Editing a nanobody against a Nautiliaceae thioredoxin

The starting design was a nanobody (VHH) set against a strand, two loops and nearby helices of a thioredoxin from Nautiliaceae. All structures and binding effects described here were predicted, and none were measured.

Target sequence: MKYILTFILIIFIAGCSKNTKPAENHQNIETNQSQQKKPQKENDIIKITFDNFTLKFKENKLIYPKTKTVILFDNNSSYSKAQELVLKKLNVKYYKTDSAYLEKYFNIQYYPTIIVLDKNKTVKYENFTPYEILKAEGF

Starting binder: QVQLVESGGGLVQAGGSLRLSCAASGITVSSYSMAWYRQDPGKQRALVARIYTAGITFYDDSVKGRFTISRDNAKNTVHLQMNSLKPEDTAVYYCNAENHGELDRYWGQGTQVTVSS

Structure prediction before any mutation:
């Protein structure tokens, strides 16, 4: 679980020391040069499209969809395939993804994982979750 | 402060049995999905068995029919009865508690299970 977060944290620390390097992100230098004459719009909307569905992020925070949205993170394992069959048996509309951005944002560490976005809440089901449990949770 | 404390691991010959226990404090085990995970050296922890708040259970295929997860609400403990043990069951076993809200996830320190041929 923590290994992915630790790796990211290490990269941040290294980038900081020094050197500051600019490792690229100091493209602040190049990007800032193009933007310094006038403030750019402050909103950066990031759009992540998958399975004909799009999630939007502003300032690295999810803009919740207006309707209940079910996302299956699937690594093509036998348990991921079994989870998809359960969602189909439940007759649930769902969207599959392996987006690295979404995996980082939702801290996806196990497959399958189901993310439910509803009424500004995120609910996470890690590892295979049986039909009876999802049905009882209102799927 | 939440604490999960595992016990009951050890060395056992193939074909033998062990009973792992997880004593919880700071949470009520009946309000969480309780699970046992295993970890092999160099690998991510993998789910072995889970018992949901409604009492429904899940078992990995490799342990189905041999392992039983159970919960004792009065003692606030969770158990994993491990029968017909095989050398392949050798691993560190961790107790886990989570609800489906994304921030409530807790782990114990782990207990070693070693199954000799």
């Amino acid at each position: 679980m923590k290994y992915i977060l630790t790796f990211i944290l290490i990269i941040f620390i290294a980038g900081c020391s020094k050197n500051t390097k600019p490792a690229e992100n100091h493209q602040n230098i190049e990007t800032n040069q193009s933007q310094q004459k006038k403030p750019q719009k402050e909103n950066d909307i990031i759009k992540i499209t998958f399975d004909n569905f799009t999630l939007k992020f502003k300032e690295n925070k999810l803009i919740y969809p207006k309707t209940k949205t079910v996302i299956l993170f699937d690594n093509n394992s036998s348990y991921s395939k079994a989870q998809e069959l359960v969602l189909k048996k439940l007759n649930v509309k769902y969207y599959k993804t392996d987006s690295a951005y979404l995996e980082k944002y939702f801290n996806i560490q196990y497959y399958p994982t189901i993310i439910v976005l509803d009424k500004n809440k995120t609910v996470k089901y890690e590892n295979f979750t049986p039909y009876e449990i999802l049905k009882a949770e209102g799927f | 402060q939440v604490q999960l404390v595992e016990s009951g691991g050890g060395l056992v010959q193939a074909g033998g049995s062990l009973r792992l226990s997880c004593a919880a404090s700071g949470i009520t085990v009946s309000s969480y999905s309780m699970a046992w995970y295993r970890q092999d050296p160099g690998k991510q922890r993998a789910l072995v068995a889970r018992i949901y708040t409604a009492g429904i259970t899940f078992y990995d295929d490799s342990v189905k029919g041999r392992f039983t997860i159970s919960r004792d609400n009065a003692k606030n403990t969770v158990h994993l009865q491990m029968n017909s043990l095989k050398p392949e069951d050798t691993a560190v076993y961790y107790c886990n508690a989570e609800n489906h809200g994304e921030l409530d996830r807790y782990w114990g320190q782990g207990t070693q299970v070693t199954v000799s041929s």

Numbering runs sequentially along each chain, without an antibody scheme. The binder's CDR3 lay along the target strand from Thr122 to Glu126. CDR2 reached the target's Tyr79 and the stretch from Glu126 to Ile133. In the framework, Tyr37, Gln44 and Leu47 met the target loop residues Gln109, Tyr110 and Asn127, while Asp60 and Asp61 hydrogen-bonded to the target's Tyr79. A script chose the edits, and each design was compared with its parent, the best design up to then.

Design 1. Tyr52Lys and Tyr59Arg in CDR2 were combined with Arg105Gln in CDR3. Tyr52 had rested on the target's Pro130 and Ile133, Tyr59 had grazed its Tyr79, and Arg105 had formed a salt bridge with its Glu126. Predicted binding was greatly reduced, and no reliable pose emerged. Trading a ring for a charge on a nonpolar patch may have contributed, but the edits could not be separated.

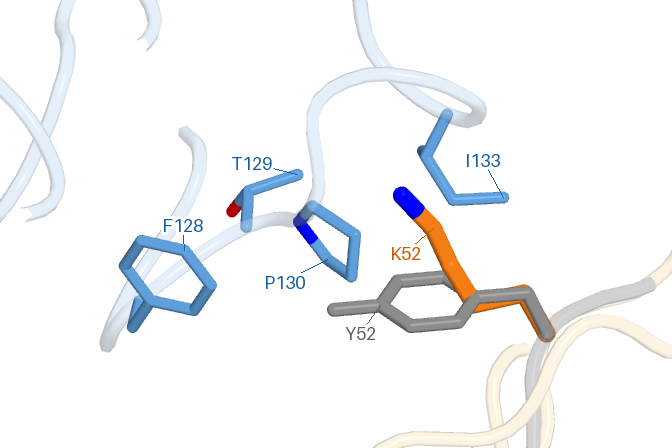
Tyr52Lys is overlaid on the parent's pose near target Phe128, Thr129, Pro130 and Ile133, with the old side chain gray, the new one orange and the target blue. Throughout, dashed lines are the polar contacts of just the one model drawn; a bond that most other predictions lack is treated as absent in the text.

Design 2. Phe58Tyr added a hydroxyl to a CDR2 ring that lay against the target's Tyr79 and Phe128. The modelled interface deteriorated. The binder shifted, Tyr58 kept only Phe128, and the binder's Arg50 lost its hydrogen bond to the target's Glu126 backbone. This aromatic site may have had no room for the hydroxyl.

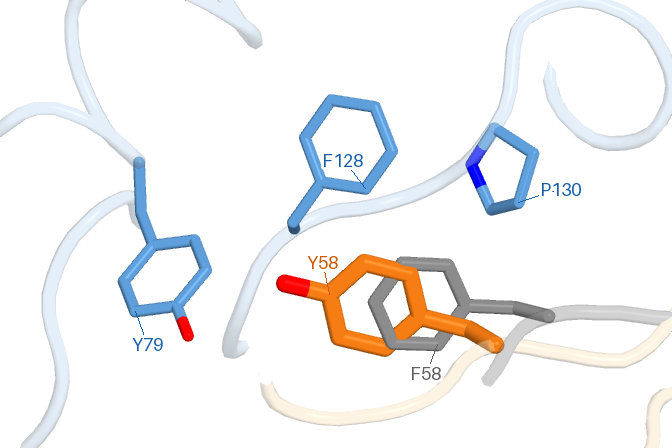
Phe58Tyr is shown with target Tyr79, Phe128 and Pro130.

Design 3. Glu102Thr replaced a CDR3 acid that had leaned on the target's Thr122. Predicted binding improved, and this became the parent. Thr102 made no lasting contact, so the contacts did not explain the gain, though the accompanying shift in pose may have seated the loop better.

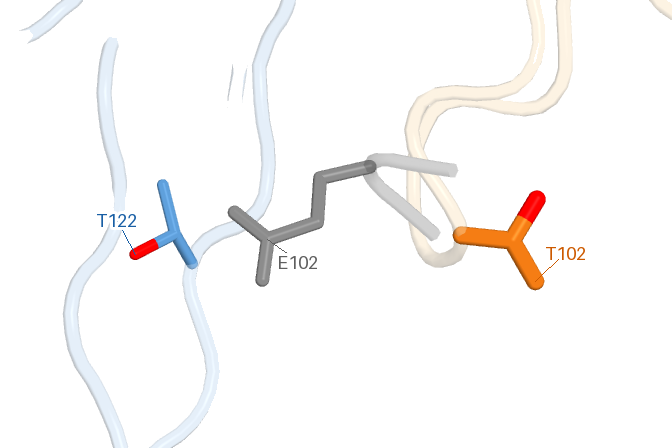
Glu102Thr is shown beside target Thr122.

Design 4. The edits were Arg50Thr and Tyr52Asn in CDR2 and Leu103Phe in CDR3. On the target, Arg50 had bonded to the Glu126 backbone, Tyr52 had covered Pro130 and Ile133, and Leu103 had touched Val123 and Lys124. By the model, this design was far less likely to bind, and its placement was uncertain. The shorter CDR2 side chains perhaps fell short of their partners.

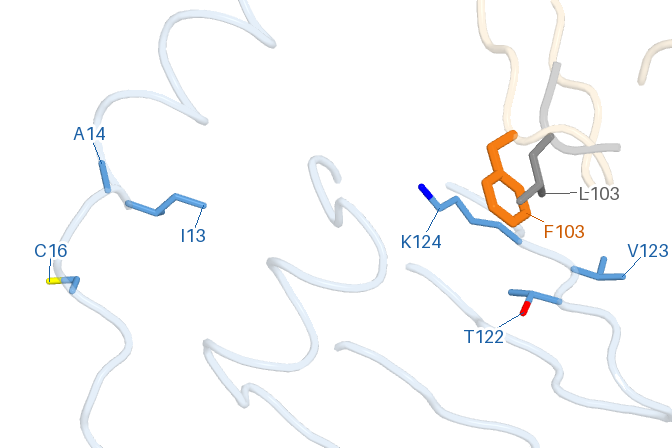
Leu103Phe is shown near target Thr122, Val123 and Lys124.

Design 5. Tyr52Arg came with the CDR3 edits Glu98Ala and Leu103Ile. Tyr52 had contacted the target's Pro130 and Ile133, Glu98 had sat near its like-charged Glu126, and Leu103 had met its Val123 and Lys124. The combination was computed to be strongly unfavorable, with no dependable pose. Losing the ring at 52 was again a suspect, though not an isolated one.

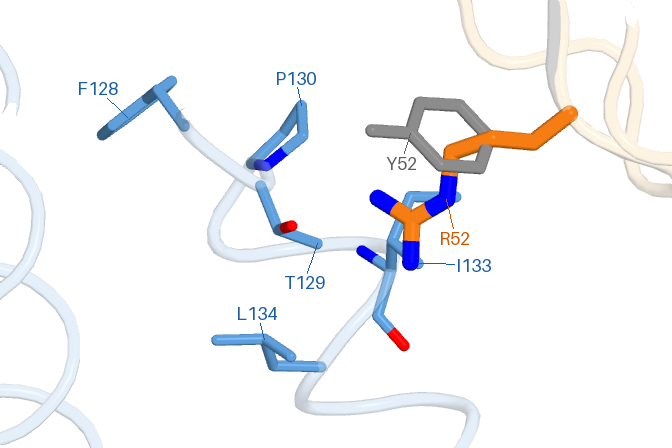
Tyr52Arg is overlaid on the parent's pose near target Phe128, Pro130 and Ile133.

Design 6. Arg50Lys and Ile56Lys in CDR2 accompanied Asp104Trp in CDR3. Arg50 had bonded to the target's Glu126 backbone, Ile56 had lain against its Glu132 and Ile133, and Asp104 had no regular partner. The modelled interface deteriorated severely, leaving the pose unresolved. Lysine keeps arginine's charge but lacks its reach and flat hydrogen-bonding group, which was one possible cause among several.

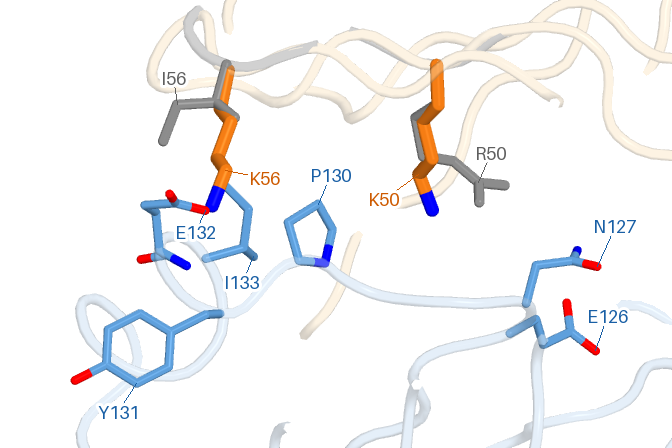
Ile56Lys and Arg50Lys are overlaid on the parent's pose near target Glu126, Asn127, Glu132 and Ile133.

Design 7. Leu103Met put an unbranched side chain where leucine had touched the target's Val123 and Lys124. Predicted binding was reduced. The pose moved, and Met103 met Thr122 and Lys124 instead. The more flexible methionine may have held the loop less firmly against the strand.

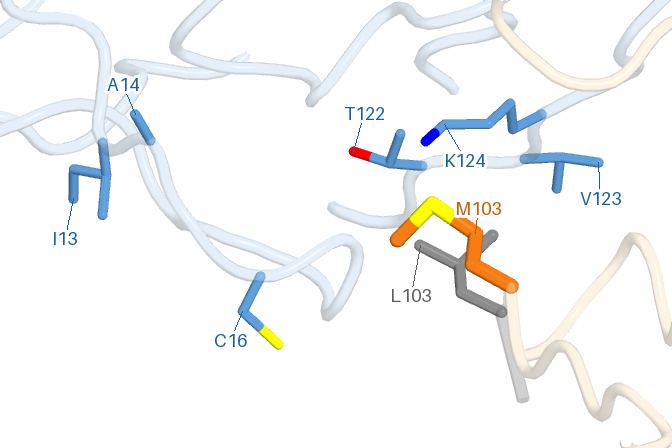
Leu103Met is shown near target Thr122, Val123 and Lys124.

Design 8. Tyr52Trp was joined by His100Ser and Gly101Lys in CDR3. Tyr52 had covered the target's Pro130 and Ile133. His100 had paired backbone to backbone with the target's Lys124, made a further hydrogen bond to that backbone and touched Tyr125, while Gly101 had only brushed Thr122 and Val123. The model rated this design more likely to bind, and it became the parent. Trp52 extended its contact to Thr129, and Lys101 lay along Val123 and formed a salt bridge with Glu137. Ser100 kept the backbone pairing and Tyr125 but not the further bond. The broader ring and the new charge pair were both plausible contributors.

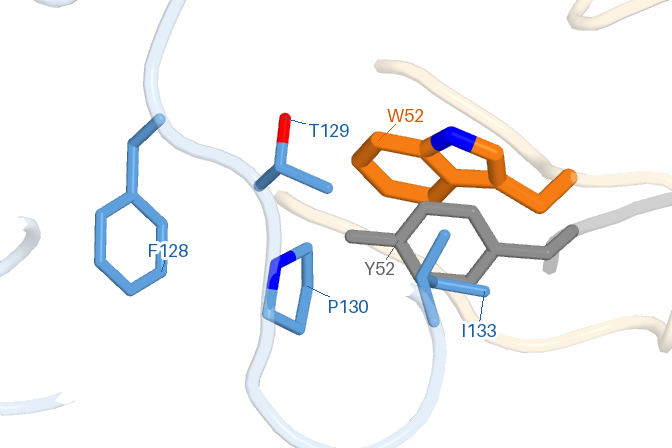
Tyr52Trp is shown with target Phe128, Thr129, Pro130 and Ile133.

Design 9. Val29Ile in CDR1, Ala54Ser in CDR2 and Glu98Asn in CDR3 were made together. Val29 and Ala54 had no stable target contact, and Glu98 had sat close to the target's Glu126. The modelled interface improved, and all three edits were carried forward. Ile29 stayed clear of the target, Ser54 grazed Ile133, Asn98 grazed Glu126, and the binder's Ser100 gained the further hydrogen bond to the Lys124 backbone. Relief of repulsion between the acids was a likely reason, although it was not tested alone.

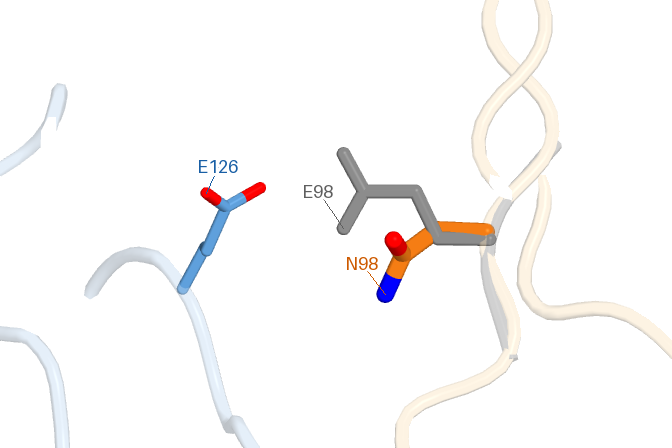
Glu98Asn is shown beside target Glu126.

Design 10. Ser100Arg replaced the serine that bonded to the target's Lys124 backbone and touched its Tyr125. The edit was computed to be unfavorable. Arg100 kept the backbone pairing and Tyr125, reached Val123 and formed a salt bridge with Glu137, but lost the further bond to Lys124. The new salt bridge may have added little, since the binder's Lys101 already served that acid.

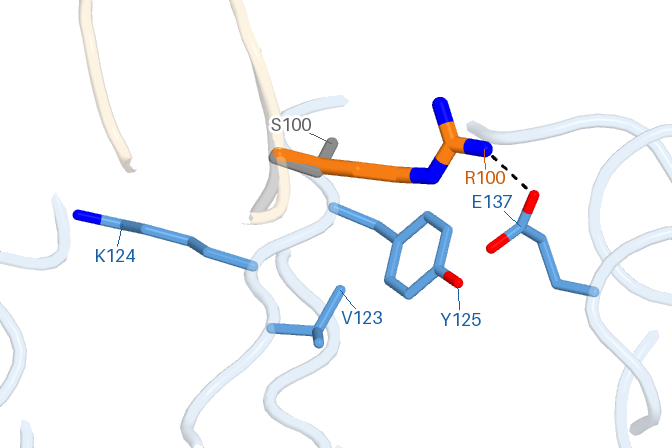
Ser100Arg is shown with target Val123, Lys124, Tyr125 and Glu137, with the parent overlaid on the new pose.

Design 11. Arg50Leu put a nonpolar side chain in place of the arginine bonded to the target's Glu126 backbone. Predicted binding fell sharply. Leu50 found no consistent partner. This single edit suggested that arginine's long polar reach to the backbone was an anchor of the interface.

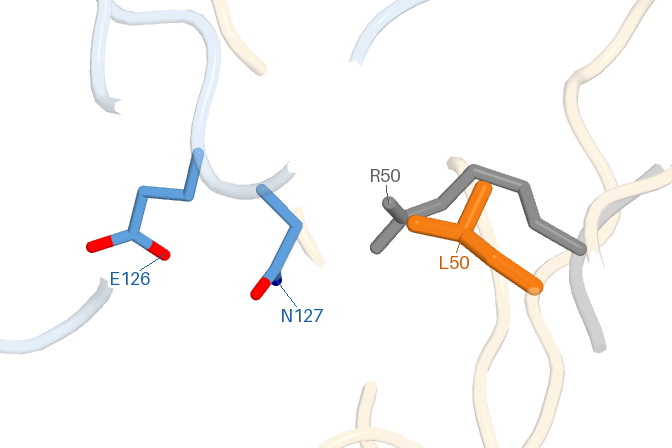
Arg50Leu is shown near target Glu126 and Asn127.

Design 12. Arg105Gly removed a side chain that had a hydrogen bond to the target's Gln109 and a salt bridge with its Glu126, and that also lay near its positive Lys124. Predicted binding was essentially unchanged, so the parent was kept. Gly105 had no lasting contact, while the binder's Leu103 picked up Val123. That gain and the relief of repulsion may have offset the lost bonds.

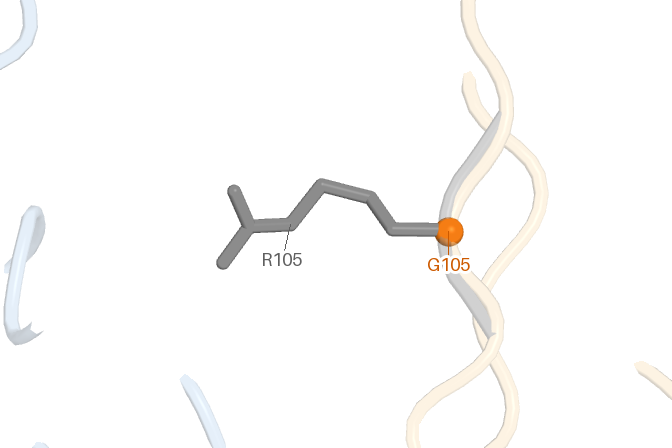
Arg105Gly is shown with the parent overlaid on the new pose and no target residue close enough to draw.

Design 13. The edits were Trp52Ile, Tyr59Leu and Ser100Thr. On the target, Trp52 had spanned Thr129, Pro130 and Ile133, Tyr59 had brushed Tyr79, and Ser100 had held the Lys124 backbone and touched Tyr125. The design was much less likely to bind, by the model, which could not place it reliably. Isoleucine may have covered too little of the patch, or threonine's branch may have disturbed the strand pairing.

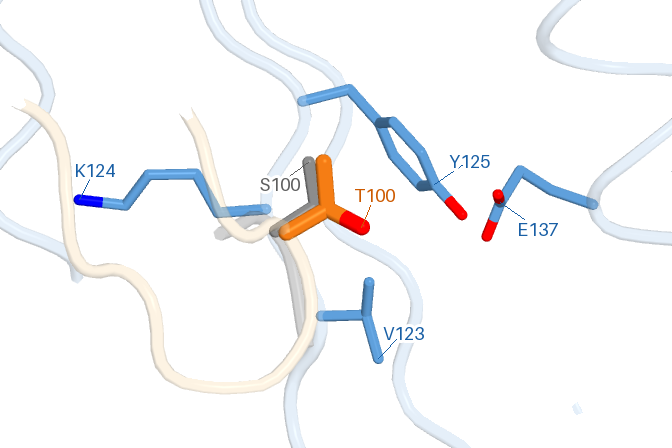
Ser100Thr is shown with target Val123, Lys124, Tyr125 and Glu137.

Design 14. Arg50Asp, Phe58Leu and Ser100Leu were combined. Arg50 had bonded to the target's Glu126 backbone, Phe58 had met its Tyr79 and Phe128, and Ser100 had engaged its Lys124 and Tyr125. The modelled interface deteriorated greatly, and no trustworthy pose remained. An acid at 50 would probably be repelled by Glu126, but the other edits could also have mattered.

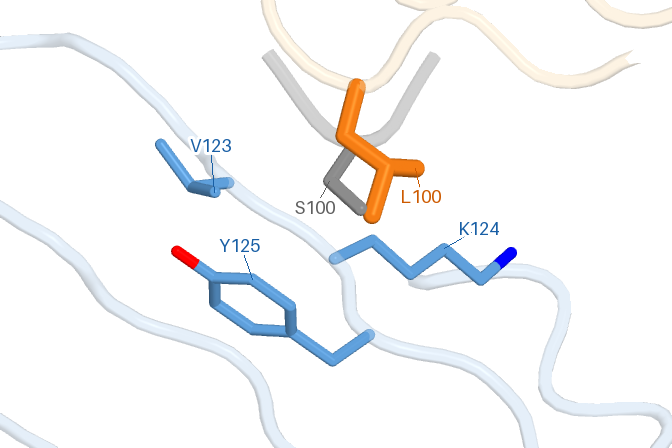
Ser100Leu is overlaid on the parent's pose near target Val123, Lys124 and Tyr125.

Design 15. Ser100Leu was made alone, at the serine that held the target's Lys124 backbone and touched its Tyr125. It was computed to be highly unfavorable. Leu100 kept Tyr125 but lost its hydrogen bonds to Lys124, including the backbone pairing, and the binder's Lys101 came off Val123. Histidine had fitted here, so leucine's branched, nonpolar shape seemed a likelier cause than size alone.

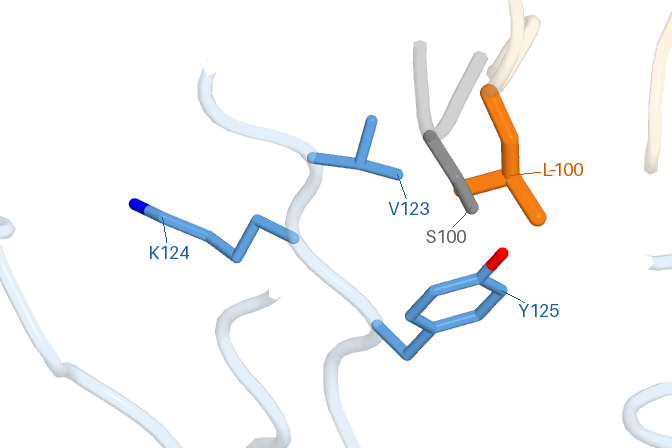
Ser100Leu is shown with target Val123, Lys124 and Tyr125.

Design 16. Arg50Tyr came with Leu103His and Arg105Lys. On the target, Arg50 had bonded to the Glu126 backbone, Leu103 had touched Lys124, and Arg105 had engaged Gln109 and Glu126 while lying near Lys124. Predicted binding dropped by a large margin. Tyr50 only skimmed Glu126, His103 moved to Thr122 and bonded to its backbone, and Lys105 kept the Glu126 salt bridge. Both Lys105 and the binder's Gln44 lacked the earlier hydrogen bonds to Gln109. Given design 11, losing Arg50 was the leading suspect.

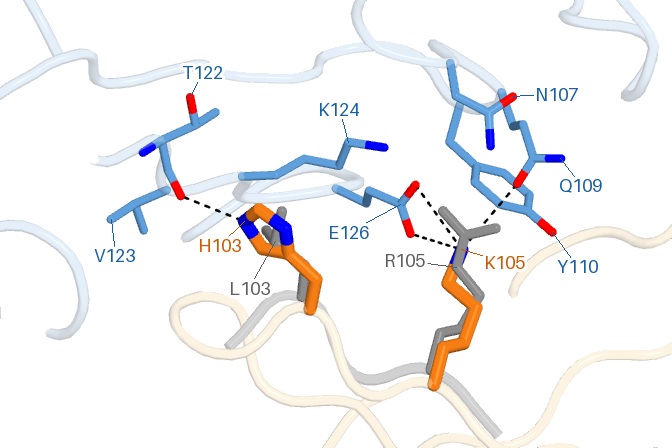
Arg105Lys and Leu103His are shown near target Gln109, Thr122, Val123, Lys124 and Glu126.

Design 9 was the best overall, with a confidently modelled interface and predicted binding far better than the start. It carried Val29Ile, Tyr52Trp, Ala54Ser, Glu98Asn, His100Ser, Gly101Lys and Glu102Thr.

Final binder: QVQLVESGGGLVQAGGSLRLSCAASGITISSYSMAWYRQDPGKQRALVARIWTSGITFYDDSVKGRFTISRDNAKNTVHLQMNSLKPEDTAVYYCNANNSKTLDRYWGQGTQVTVSS

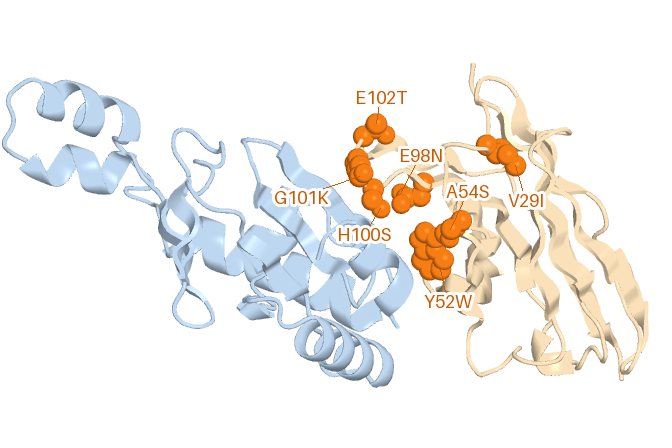
The whole final complex is shown with the target pale blue, the binder pale orange and the side chains that differ from the start as orange spheres.

The predictions favor a binder that grips the backbone of the target's strand, with arginine at 50 reaching Glu126 and a residue such as serine at 100 pairing with Lys124. They favor phenylalanine at 58 against the target's Tyr79 and Phe128, leucine over methionine at 103, and threonine over glutamate at 102. With less certainty, because these edits came in groups, they favor a large aromatic ring at 52 over the target's Pro130 and Ile133, lysine at 101 facing its Glu137, and a neutral residue at 98 beside its Glu126. The framework contacts with the target's Tyr79, Gln109, Tyr110 and Asn127 persisted but were never edited, and the binder's Arg105 appeared dispensable. The predictions argue against replacing Arg50, giving up the ring at 52, adding a hydroxyl at 58, or putting leucine or arginine at 100.